The target is a GIY-YIG nuclease family protein from Bacteroidota.

Target sequence: MSFVYVIESLVDQTWYTGIALDVERRLKKHNVGKNRFTKGHRPWKIIFTETHPDWESARKREKYLKSASGKRWLSKYLDEHGGDTEFPGGLRHAGTESHTGTKTYF

Starting nanobody (VHH) binder, numbered sequentially along the chain: QVQLQESGGGLVQPGGSLRLSCAASGFIPSSSKMSWVRQAPGEGREWVSSIYVGSGSTYYADSVKGRFTIARDNVKNTLYLLMDSLKSDDTAVYYCARSRRNSGFASWGQGTQVTVSS

The two are predicted to dock like this:
Amino acid sequence: MSFVYVIESLVDQTWYTGIALDVERRLKKHNVGKNRFTKGHRPWKIIFTETHPDWESARKREKYLKSASGKRWLSKYLDEHGGDTEFPGGLRHAGTESHTGTKTYF
Amino acid sequence: QVQLQESGGGLVQPGGSLRLSCAASGFIPSSSKMSWVRQAPGEGREWVSSIYVGSGSTYYADSVKGRFTIARDNVKNTLYLLMDSLKSDDTAVYYCARSRRNSGFASWGQGTQVTVSS
């Protein structure tokens, strides 16, 4: 099982789209500054995840969600499903609380 | 265009409390997020707390959980940060910020100084 995910900056609501086998672990890497693009917008929270049977399916969906039409689709989807839910179809996701006792600067 | 004006900062002893206010002039759409961000001298900016205008969902940095409360008064168009159990590490200029979904930037106020010293 692979996941496509979208994270939103808690600072400026920038979006970043990626794929992962473990979205929580990937979110932690973003929030500790392991990615050059995302470290400047920390901290991040997950706003969307989607399960896919393999990387190829997830990669195709990732490319769509990075496009202008994909972002419009996601914005409409979020409006229809509460706009700021942690992610659709799952238990509450605690992505914004991944820091423990350490300040993160941006 | 939204303009943001912070107030309520001051000097307080450790363990004390303060309430910060951020008056917003202009319309704030329900898709917006409002936040508190702080910057201590010689350090980068640190995200403190956010509230989503539409849902009212709140989020806090680990360093302030259980001590700070973010709240919004829709009638007064004002964002608050209620700060309890203040520590010297909370000393900073506190900024109010507003963003929109996938905007890539936030609008900022000019800040209010909070100083916690014994």
């Amino acid at each position: 099982m692979s996941f496509v995910y979208v994270i939103e900056s808690l600072v400026d609501q920038t979006w970043y789209t990626g794929i992962a086998l473990d979205v929580e672990r990937r979110l932690k890497k973003h929030n500790v500054g392991k990615n050059r693009f995302t470290k400047g917008h920390r901290p991040w929270k997950i706003i969307f995840t989607e399960t896919h049977p393999d990387w190829e399916s997830a990669r195709k969906r990732e490319k769509y969600l990075k496009s202008a039409s994909g972002k419009r689709w996601l914005s409409k989807y979020l409006d229809e499903h509460g706009g700021d839910t942690e992610f659709p179809g799952g238990l509450r996701h605690a992505g914004t609380e991944s820091h423990t006792g350490t300040k993160t600067y941006f | 265009q939204v303009q943001l004006q912070e107030s309520g900062g001051g000097l307080v002893q450790p363990g004390g409390s303060l309430r910060l206010s951020c008056a917003a002039s202009g319309f704030i759409p329900s898709s917006s997020k409002m936040s508190w961000v702080r910057q201590a001298p010689g350090e980068g900016r640190e995200w403190v707390s956010s509230i989503y205008v539409g849902s009212g969902s709140t989020y806090y940095a680990d360093s302030v959980k259980g001590r700070f409360t973010i709240a919004r008064d829709n009638v007064k168009n004002t964002l608050y940060l209620l700060m309890d159990s203040l520590k010297s590490d909370d000393t900073a200029v506190y900024y109010c910020a507003r963003s929109r979904r996938n905007s890539g930037f936030a609008s900022w106020g000019q800040g209010t100084q909070v100083t916690v010293s014994s």

All structures and binding effects described here are computed and await confirmation by experiment.

## Design 1: R101Q

With R101Q in CDR3, predicted binding is greatly weakened relative to the starting design, which remains the running best. The arginine lies against target W15, S75 and L78, hydrogen-bonds to the side chain and backbone of S75, and forms a salt bridge with D79. The glutamine variant has no reliable pose, suggesting that a shorter, neutral side chain cannot sustain these interactions.

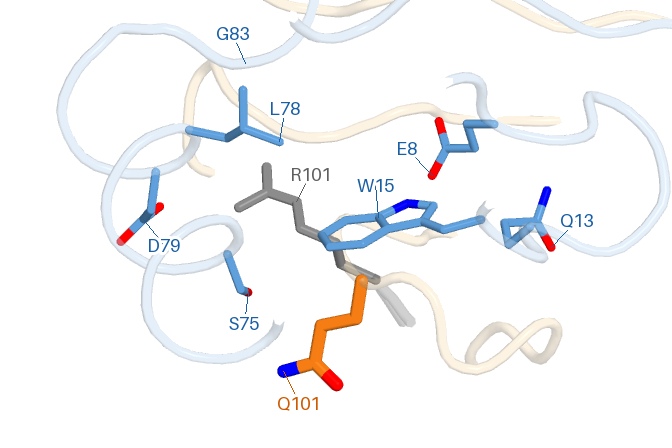
R101Q is shown with the old side chain in gray, the new one in orange and target residues, including W15, S75, L78 and D79, in blue. Throughout, dashed lines are the polar contacts of just the one model drawn; some don't hold up in repeat predictions, and the text doesn't count them.

## Design 2: S50W

The S50W variant shows much poorer predicted binding. The small CDR2 serine hydrogen-bonds to the backbone of target L10, whereas with tryptophan the binder cannot be placed with confidence. There is probably too little room for an indole ring so close to the target backbone.

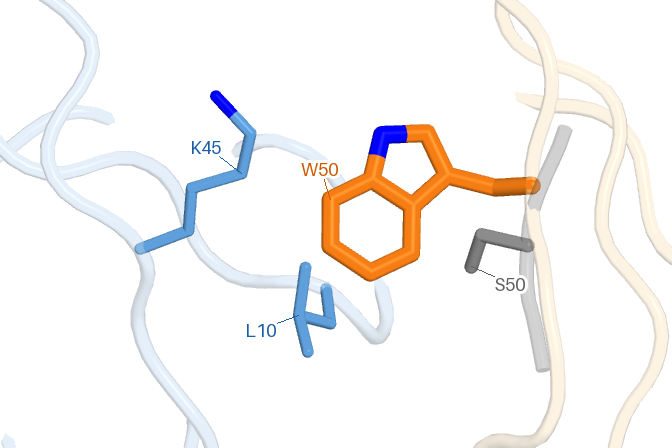
S50W is shown with target L10 and K45.

## Design 3: R100E

For R100E in CDR3, the predicted outcome is a gain of affinity, and the change is carried forward. Both residues hydrogen-bond to target Q13 through their backbone, so the effect appears indirect. Binder N102 gains a hydrogen bond to the backbone of target W15 and a contact with K71, and framework W47 gains a bond to the backbone of target L10, although binder R101 loses its packing against target S75. Reversing the charge beside R101 may reduce repulsion within the loop and help it settle.

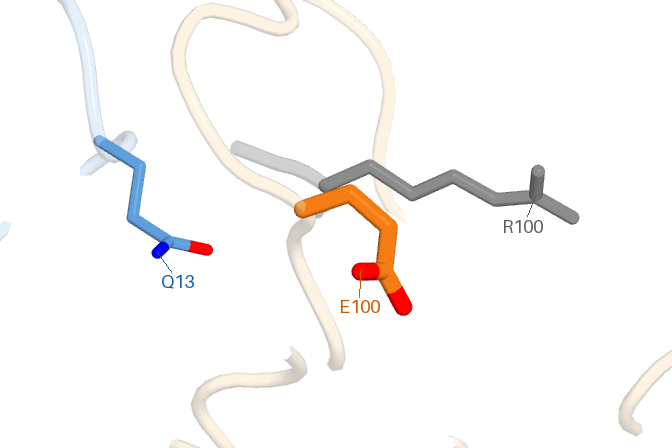
R100E is shown with target Q13.

## Design 4: N102T

Modelled binding of the N102T variant is far weaker than that of the running best. This CDR3 asparagine pairs backbone to backbone with target Q13, hydrogen-bonds to the backbone of W15, and rests against W15 and K71. Threonine yields no dependable complex, perhaps because branching at the β-carbon is hard to accommodate where the two backbones meet.

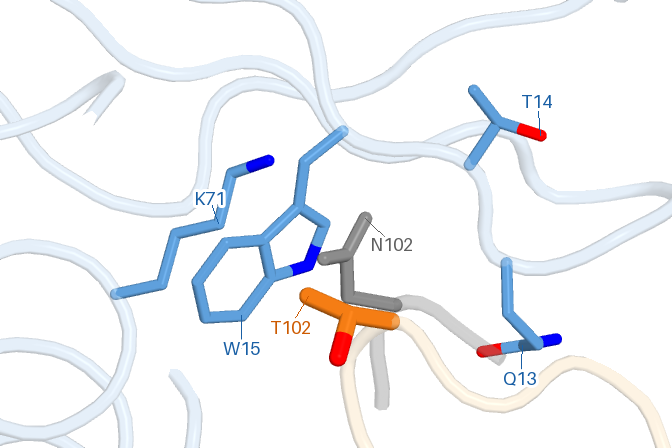
N102T is shown with target Q13, T14, W15 and K71.

## Design 5: G56T

Were the binder to take on G56T, essentially no change in binding would be expected. Neither glycine nor threonine at this CDR2 position makes a persistent contact with the target. Binder F105 gains contacts with target V11, D12 and F106, but there is no evident benefit and the change is not kept.

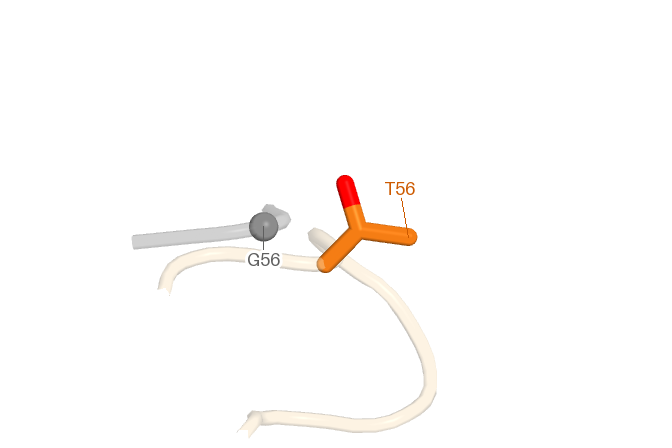
G56T is shown with no target residue near enough to be drawn.

## Design 6: Y52W

According to the model, Y52W in CDR2 likely diminishes binding sharply. The tyrosine hydrogen-bonds to target E8 and sits against L10 and K45, while the tryptophan variant finds no convincing orientation. Tryptophan is also aromatic, so its greater bulk or the missing hydroxyl may be responsible.

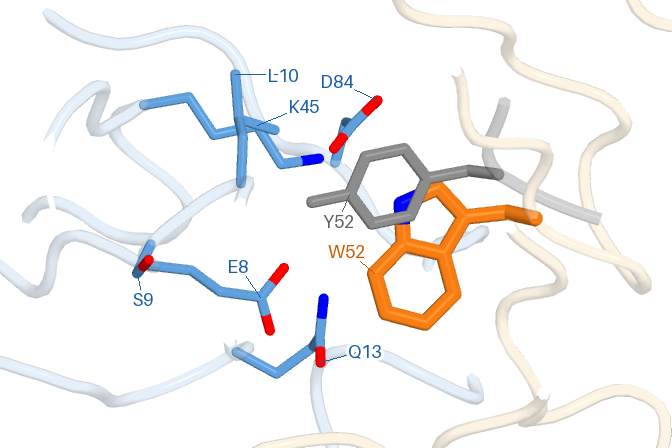
Y52W is shown with target residues including E8, L10, K45 and D84.

## Design 7: R101V

With R101V, predicted binding is greatly weakened relative to the running best. Arginine spans target W15 and L78 to reach its polar partners S75 and D79, and with valine the binder's placement becomes uncertain. A short hydrophobic group apparently replaces that reach and charge no better than glutamine does.

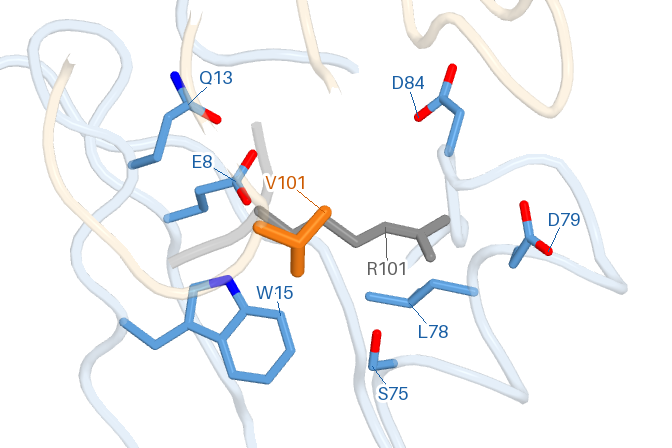
R101V is shown with target residues including W15, S75, L78 and D79.

## Design 8: T58P

The T58P variant shows better predicted binding, and the change joins R100E in the running best. This CDR2 position has no lasting target contact before or after. Binder F105 gains contacts with target V11, D12 and F106, but the same contacts accompany G56T without benefit, so they do not explain the result. Proline restricts the backbone and might favor the bound shape of CDR2.

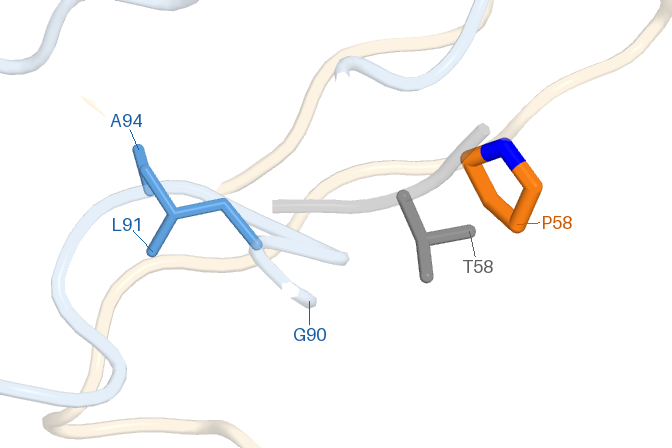
T58P is shown with target G90, L91 and A94.

## Design 9: N102G

For N102G, the predicted outcome is a loss of affinity. Glycine retains the backbone pairing with target Q13 but gives up the hydrogen bond to W15 and the packing against W15 and K71. Binder Y59 also loses a hydrogen bond to target D84. The position seems to benefit from a side chain that touches W15, and glycine may additionally loosen the loop.

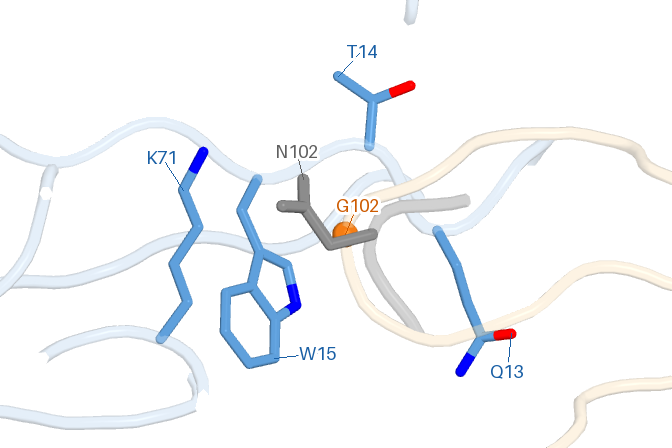
N102G is shown with target Q13, T14, W15 and K71.

## Design 10: K33M

Modelled binding of the K33M variant is far stronger than that of the running best, and this CDR1 change is kept alongside R100E and T58P. Methionine gives up the lysine's hydrogen bonds to the backbone of target L10 and V11, but extends its packing from L10 and Q13 to include V11 and D12. Its backbone bond to Q13 persists.

New hydrogen bonds join binder S31 to target Q13 and binder S35 to the backbone of target V11, while some other contacts disappear, including the bond between binder S57 and target D84. A flexible, nonpolar side chain plausibly follows this stretch of the target without the cost of burying a charge.

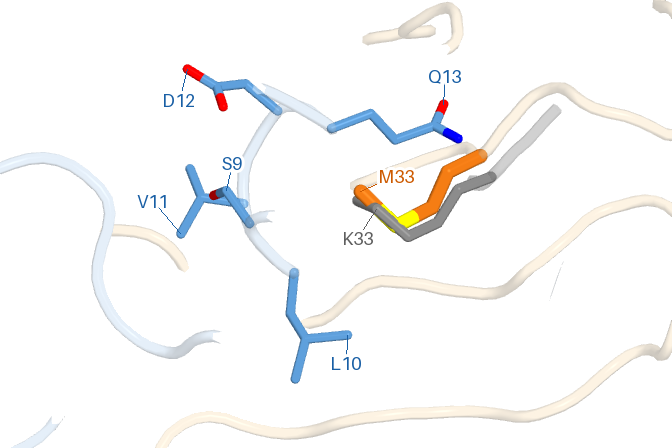
K33M is shown with target S9, L10, V11, D12 and Q13.

## Design 11: M33Y

Were the binder to take on M33Y, a large loss of binding would be expected. Tyrosine forms hydrogen bonds with target E8 and K45 but abandons the methionine's contacts with L10, V11 and D12. The binder shifts, and its S31, S35 and Y52 lose their bonds to target Q13, V11 and E8, respectively. The rigid ring appears to disturb more than its new polar contacts repay.

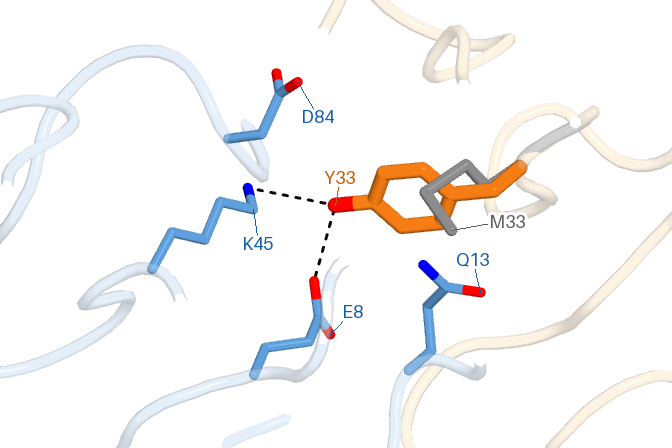
M33Y is shown with target E8, Q13, K45 and D84, with the old binder superposed on the new pose.

## Design 12: F105G

The model indicates that F105G in CDR3 likely has little effect on binding, and phenylalanine is retained. Its ring rests on target V11 and D12, whereas glycine only grazes D12. The pose moves, breaking the backbone bond between binder G104 and target D12 but restoring others, such as that between binder S57 and target D84. These exchanges may roughly cancel.

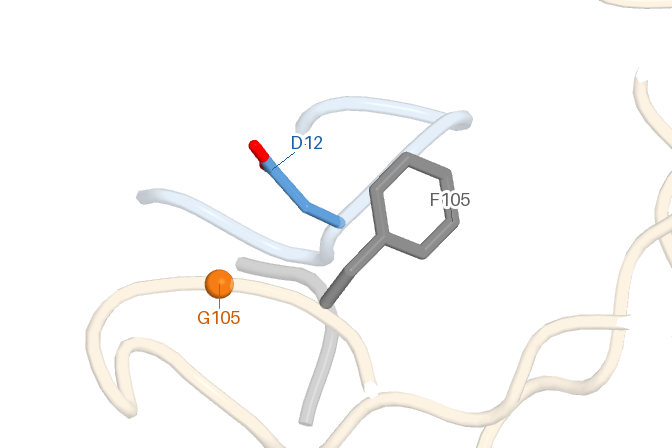
F105G is shown with target D12, with the old binder superposed on the new pose.

## Design 13: N102F

With N102F, predicted binding is weakened relative to the running best. Phenylalanine preserves the backbone pairing with target Q13 and the contacts with W15 and K71, but not the hydrogen bond to W15. Among other rearrangements, binder R101 loses a hydrogen bond to target S75 and binder M33 loses contact with target D12. The large ring may unsettle the surrounding interface.

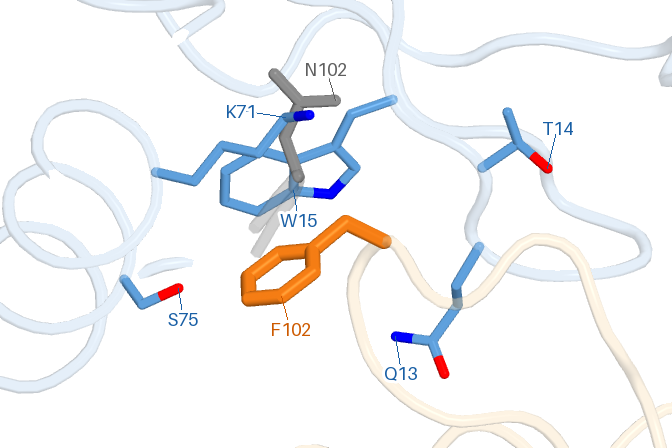
N102F is shown with target residues including Q13, W15, K71 and S75.

## Design 14: S55N

The S55N variant shows essentially unchanged predicted binding and is not adopted. The CDR2 serine touches and hydrogen-bonds to target D84, whereas asparagine makes only marginal contact, and binder Y52 also loses contact with D84. Interactions with this target loop residue therefore seem to contribute little.

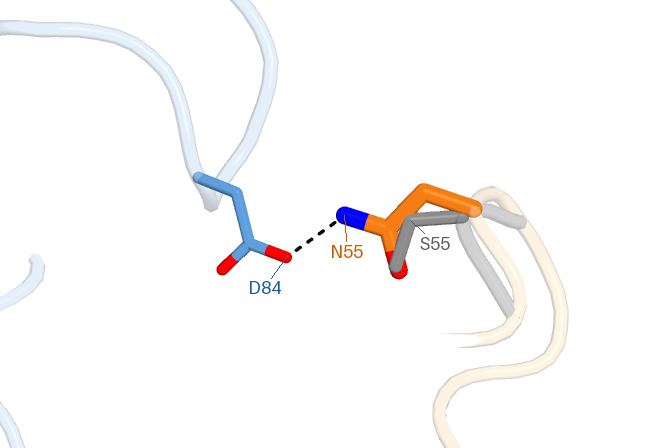
S55N is shown with target D84, with the old binder superposed on the new pose.

## Design 15: R101F

For R101F, the predicted outcome is a large loss of affinity. In a shifted pose, phenylalanine lies against target W15, S75, L78 and G83, but the hydrogen bonds to S75 and the salt bridge with D79 are gone. Together with the glutamine and valine results, this suggests that the target helix calls for a long, positively charged hydrogen-bond donor, and that packing alone is insufficient.

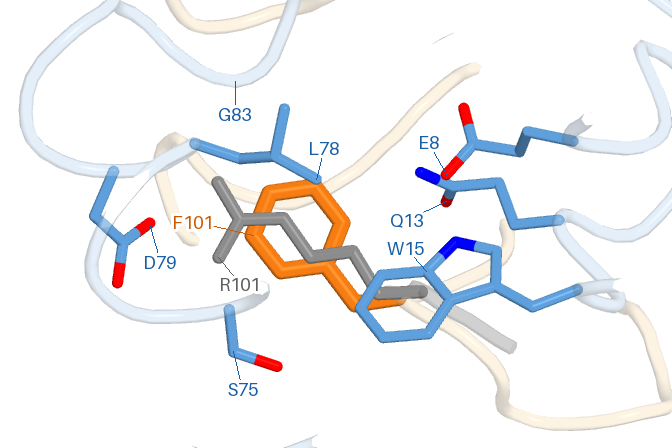
R101F is shown with target residues including W15, S75, L78, D79 and G83, with the old binder superposed on the new pose.

## Design 16: Y52A

Modelled binding of the Y52A variant is weaker than that of the running best. Tyrosine here hydrogen-bonds to target E8 and contacts E8, L10 and D84, none of which alanine engages. Binder M33 also loses contact with target V11 and D12, and binder S35 loses its bond to V11, so the tyrosine may help seat CDR1 as well.

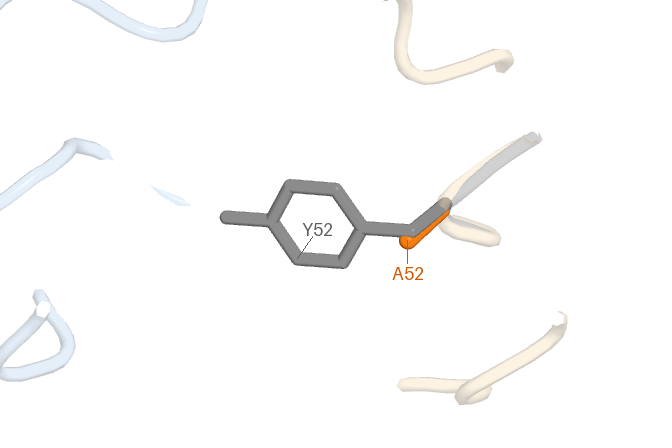
Y52A is shown with the old binder superposed on the new pose and no target residue near enough to be drawn.

## Design 17: S32Y

Were the binder to take on S32Y in CDR1, a loss of binding would be expected. Both residues merely brush target Q13, so direct contacts do not explain the outcome. Despite some gains elsewhere, binder M33 loses contact with target D12, and binder S35 and N102 lose their bonds to the backbones of target V11 and W15. The added bulk may displace neighboring residues.

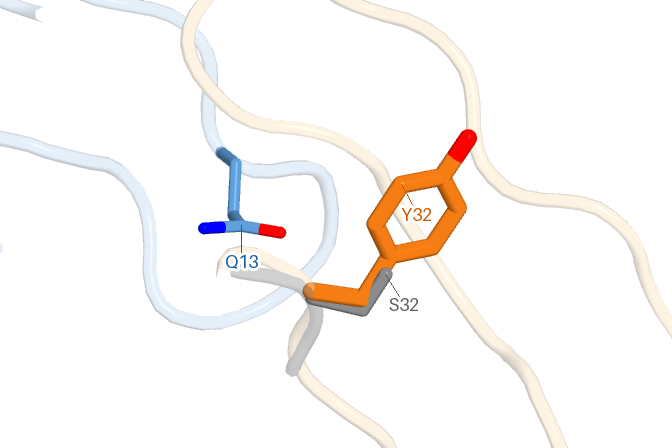
S32Y is shown with target Q13, with the old binder superposed on the new pose.

## Design 18: Y52H

According to the model, Y52H likely diminishes binding. Histidine maintains none of the tyrosine's contacts with target E8, L10 and D84, and binder M33 and S35 lose the same interactions as with alanine. Although polar and aromatic, histidine is probably too short to do the work of the phenol group.

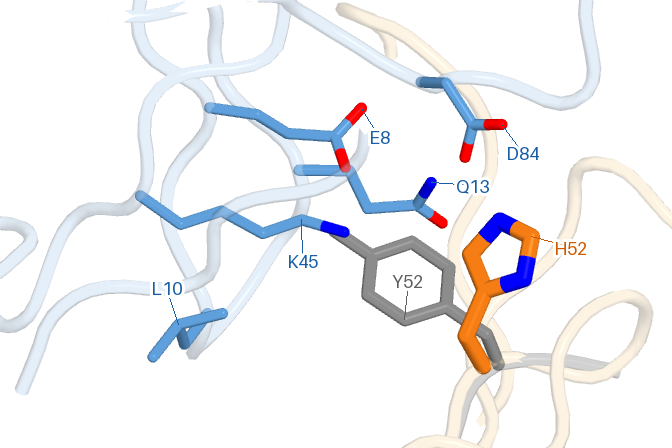
Y52H is shown with target residues including E8, L10 and D84.

## Design 19: N102S

With N102S, predicted binding is about unchanged relative to the running best, which keeps its asparagine. Serine retains the backbone pairing with target Q13 and the packing against W15, but loses the W15 hydrogen bond and the K71 contact. Binder M33 also loses contact with target V11, and binder E100 its bond to target Q13. Given the threonine, glycine and phenylalanine results, a small, polar side chain without β-branching appears sufficient.

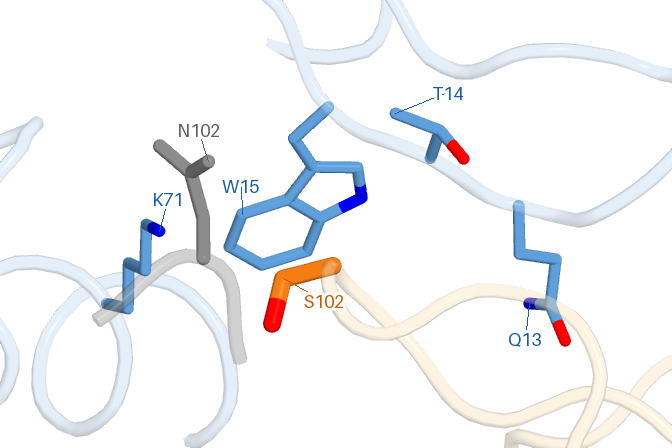
N102S is shown with target Q13, T14, W15 and K71.

## The best design and the target's preferences

The best design overall combines K33M, T58P and R100E. It has a confidently modelled interface and is predicted to bind far better than the starting design.

Final sequence: QVQLQESGGGLVQPGGSLRLSCAASGFIPSSSMMSWVRQAPGEGREWVSSIYVGSGSPYYADSVKGRFTIARDNVKNTLYLLMDSLKSDDTAVYYCARSERNSGFASWGQGTQVTVSS

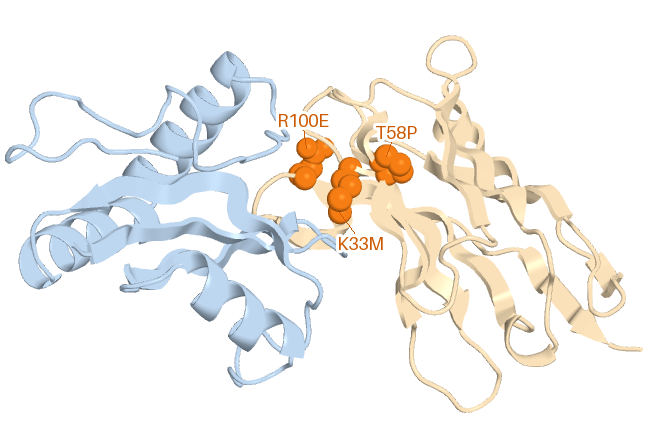
The final complex is shown with the target in pale blue, the binder in pale orange and the side chains that differ from the start as orange spheres.

The predictions favor a binder that covers the target from L10 to Q13 and reaches across W15 to the helix bearing S75, L78 and D79. At binder position 33, flexible, nonpolar methionine is preferred to lysine or tyrosine. Position 101 calls for arginine, which combines packing, hydrogen bonds and a salt bridge, and position 52 for tyrosine, which reaches target E8 and L10. Position 102 suits asparagine or serine, and position 50 favors serine over tryptophan. Glutamate at 100 and proline at 58 appear to help indirectly, while binder positions 55, 56 and 105 tolerate the substitutions tried.

The predictions argue against bulky aromatic residues at binder positions 32, 33, 50 and 102, against threonine or glycine at 102, and against replacing the binder's Y52 or R101.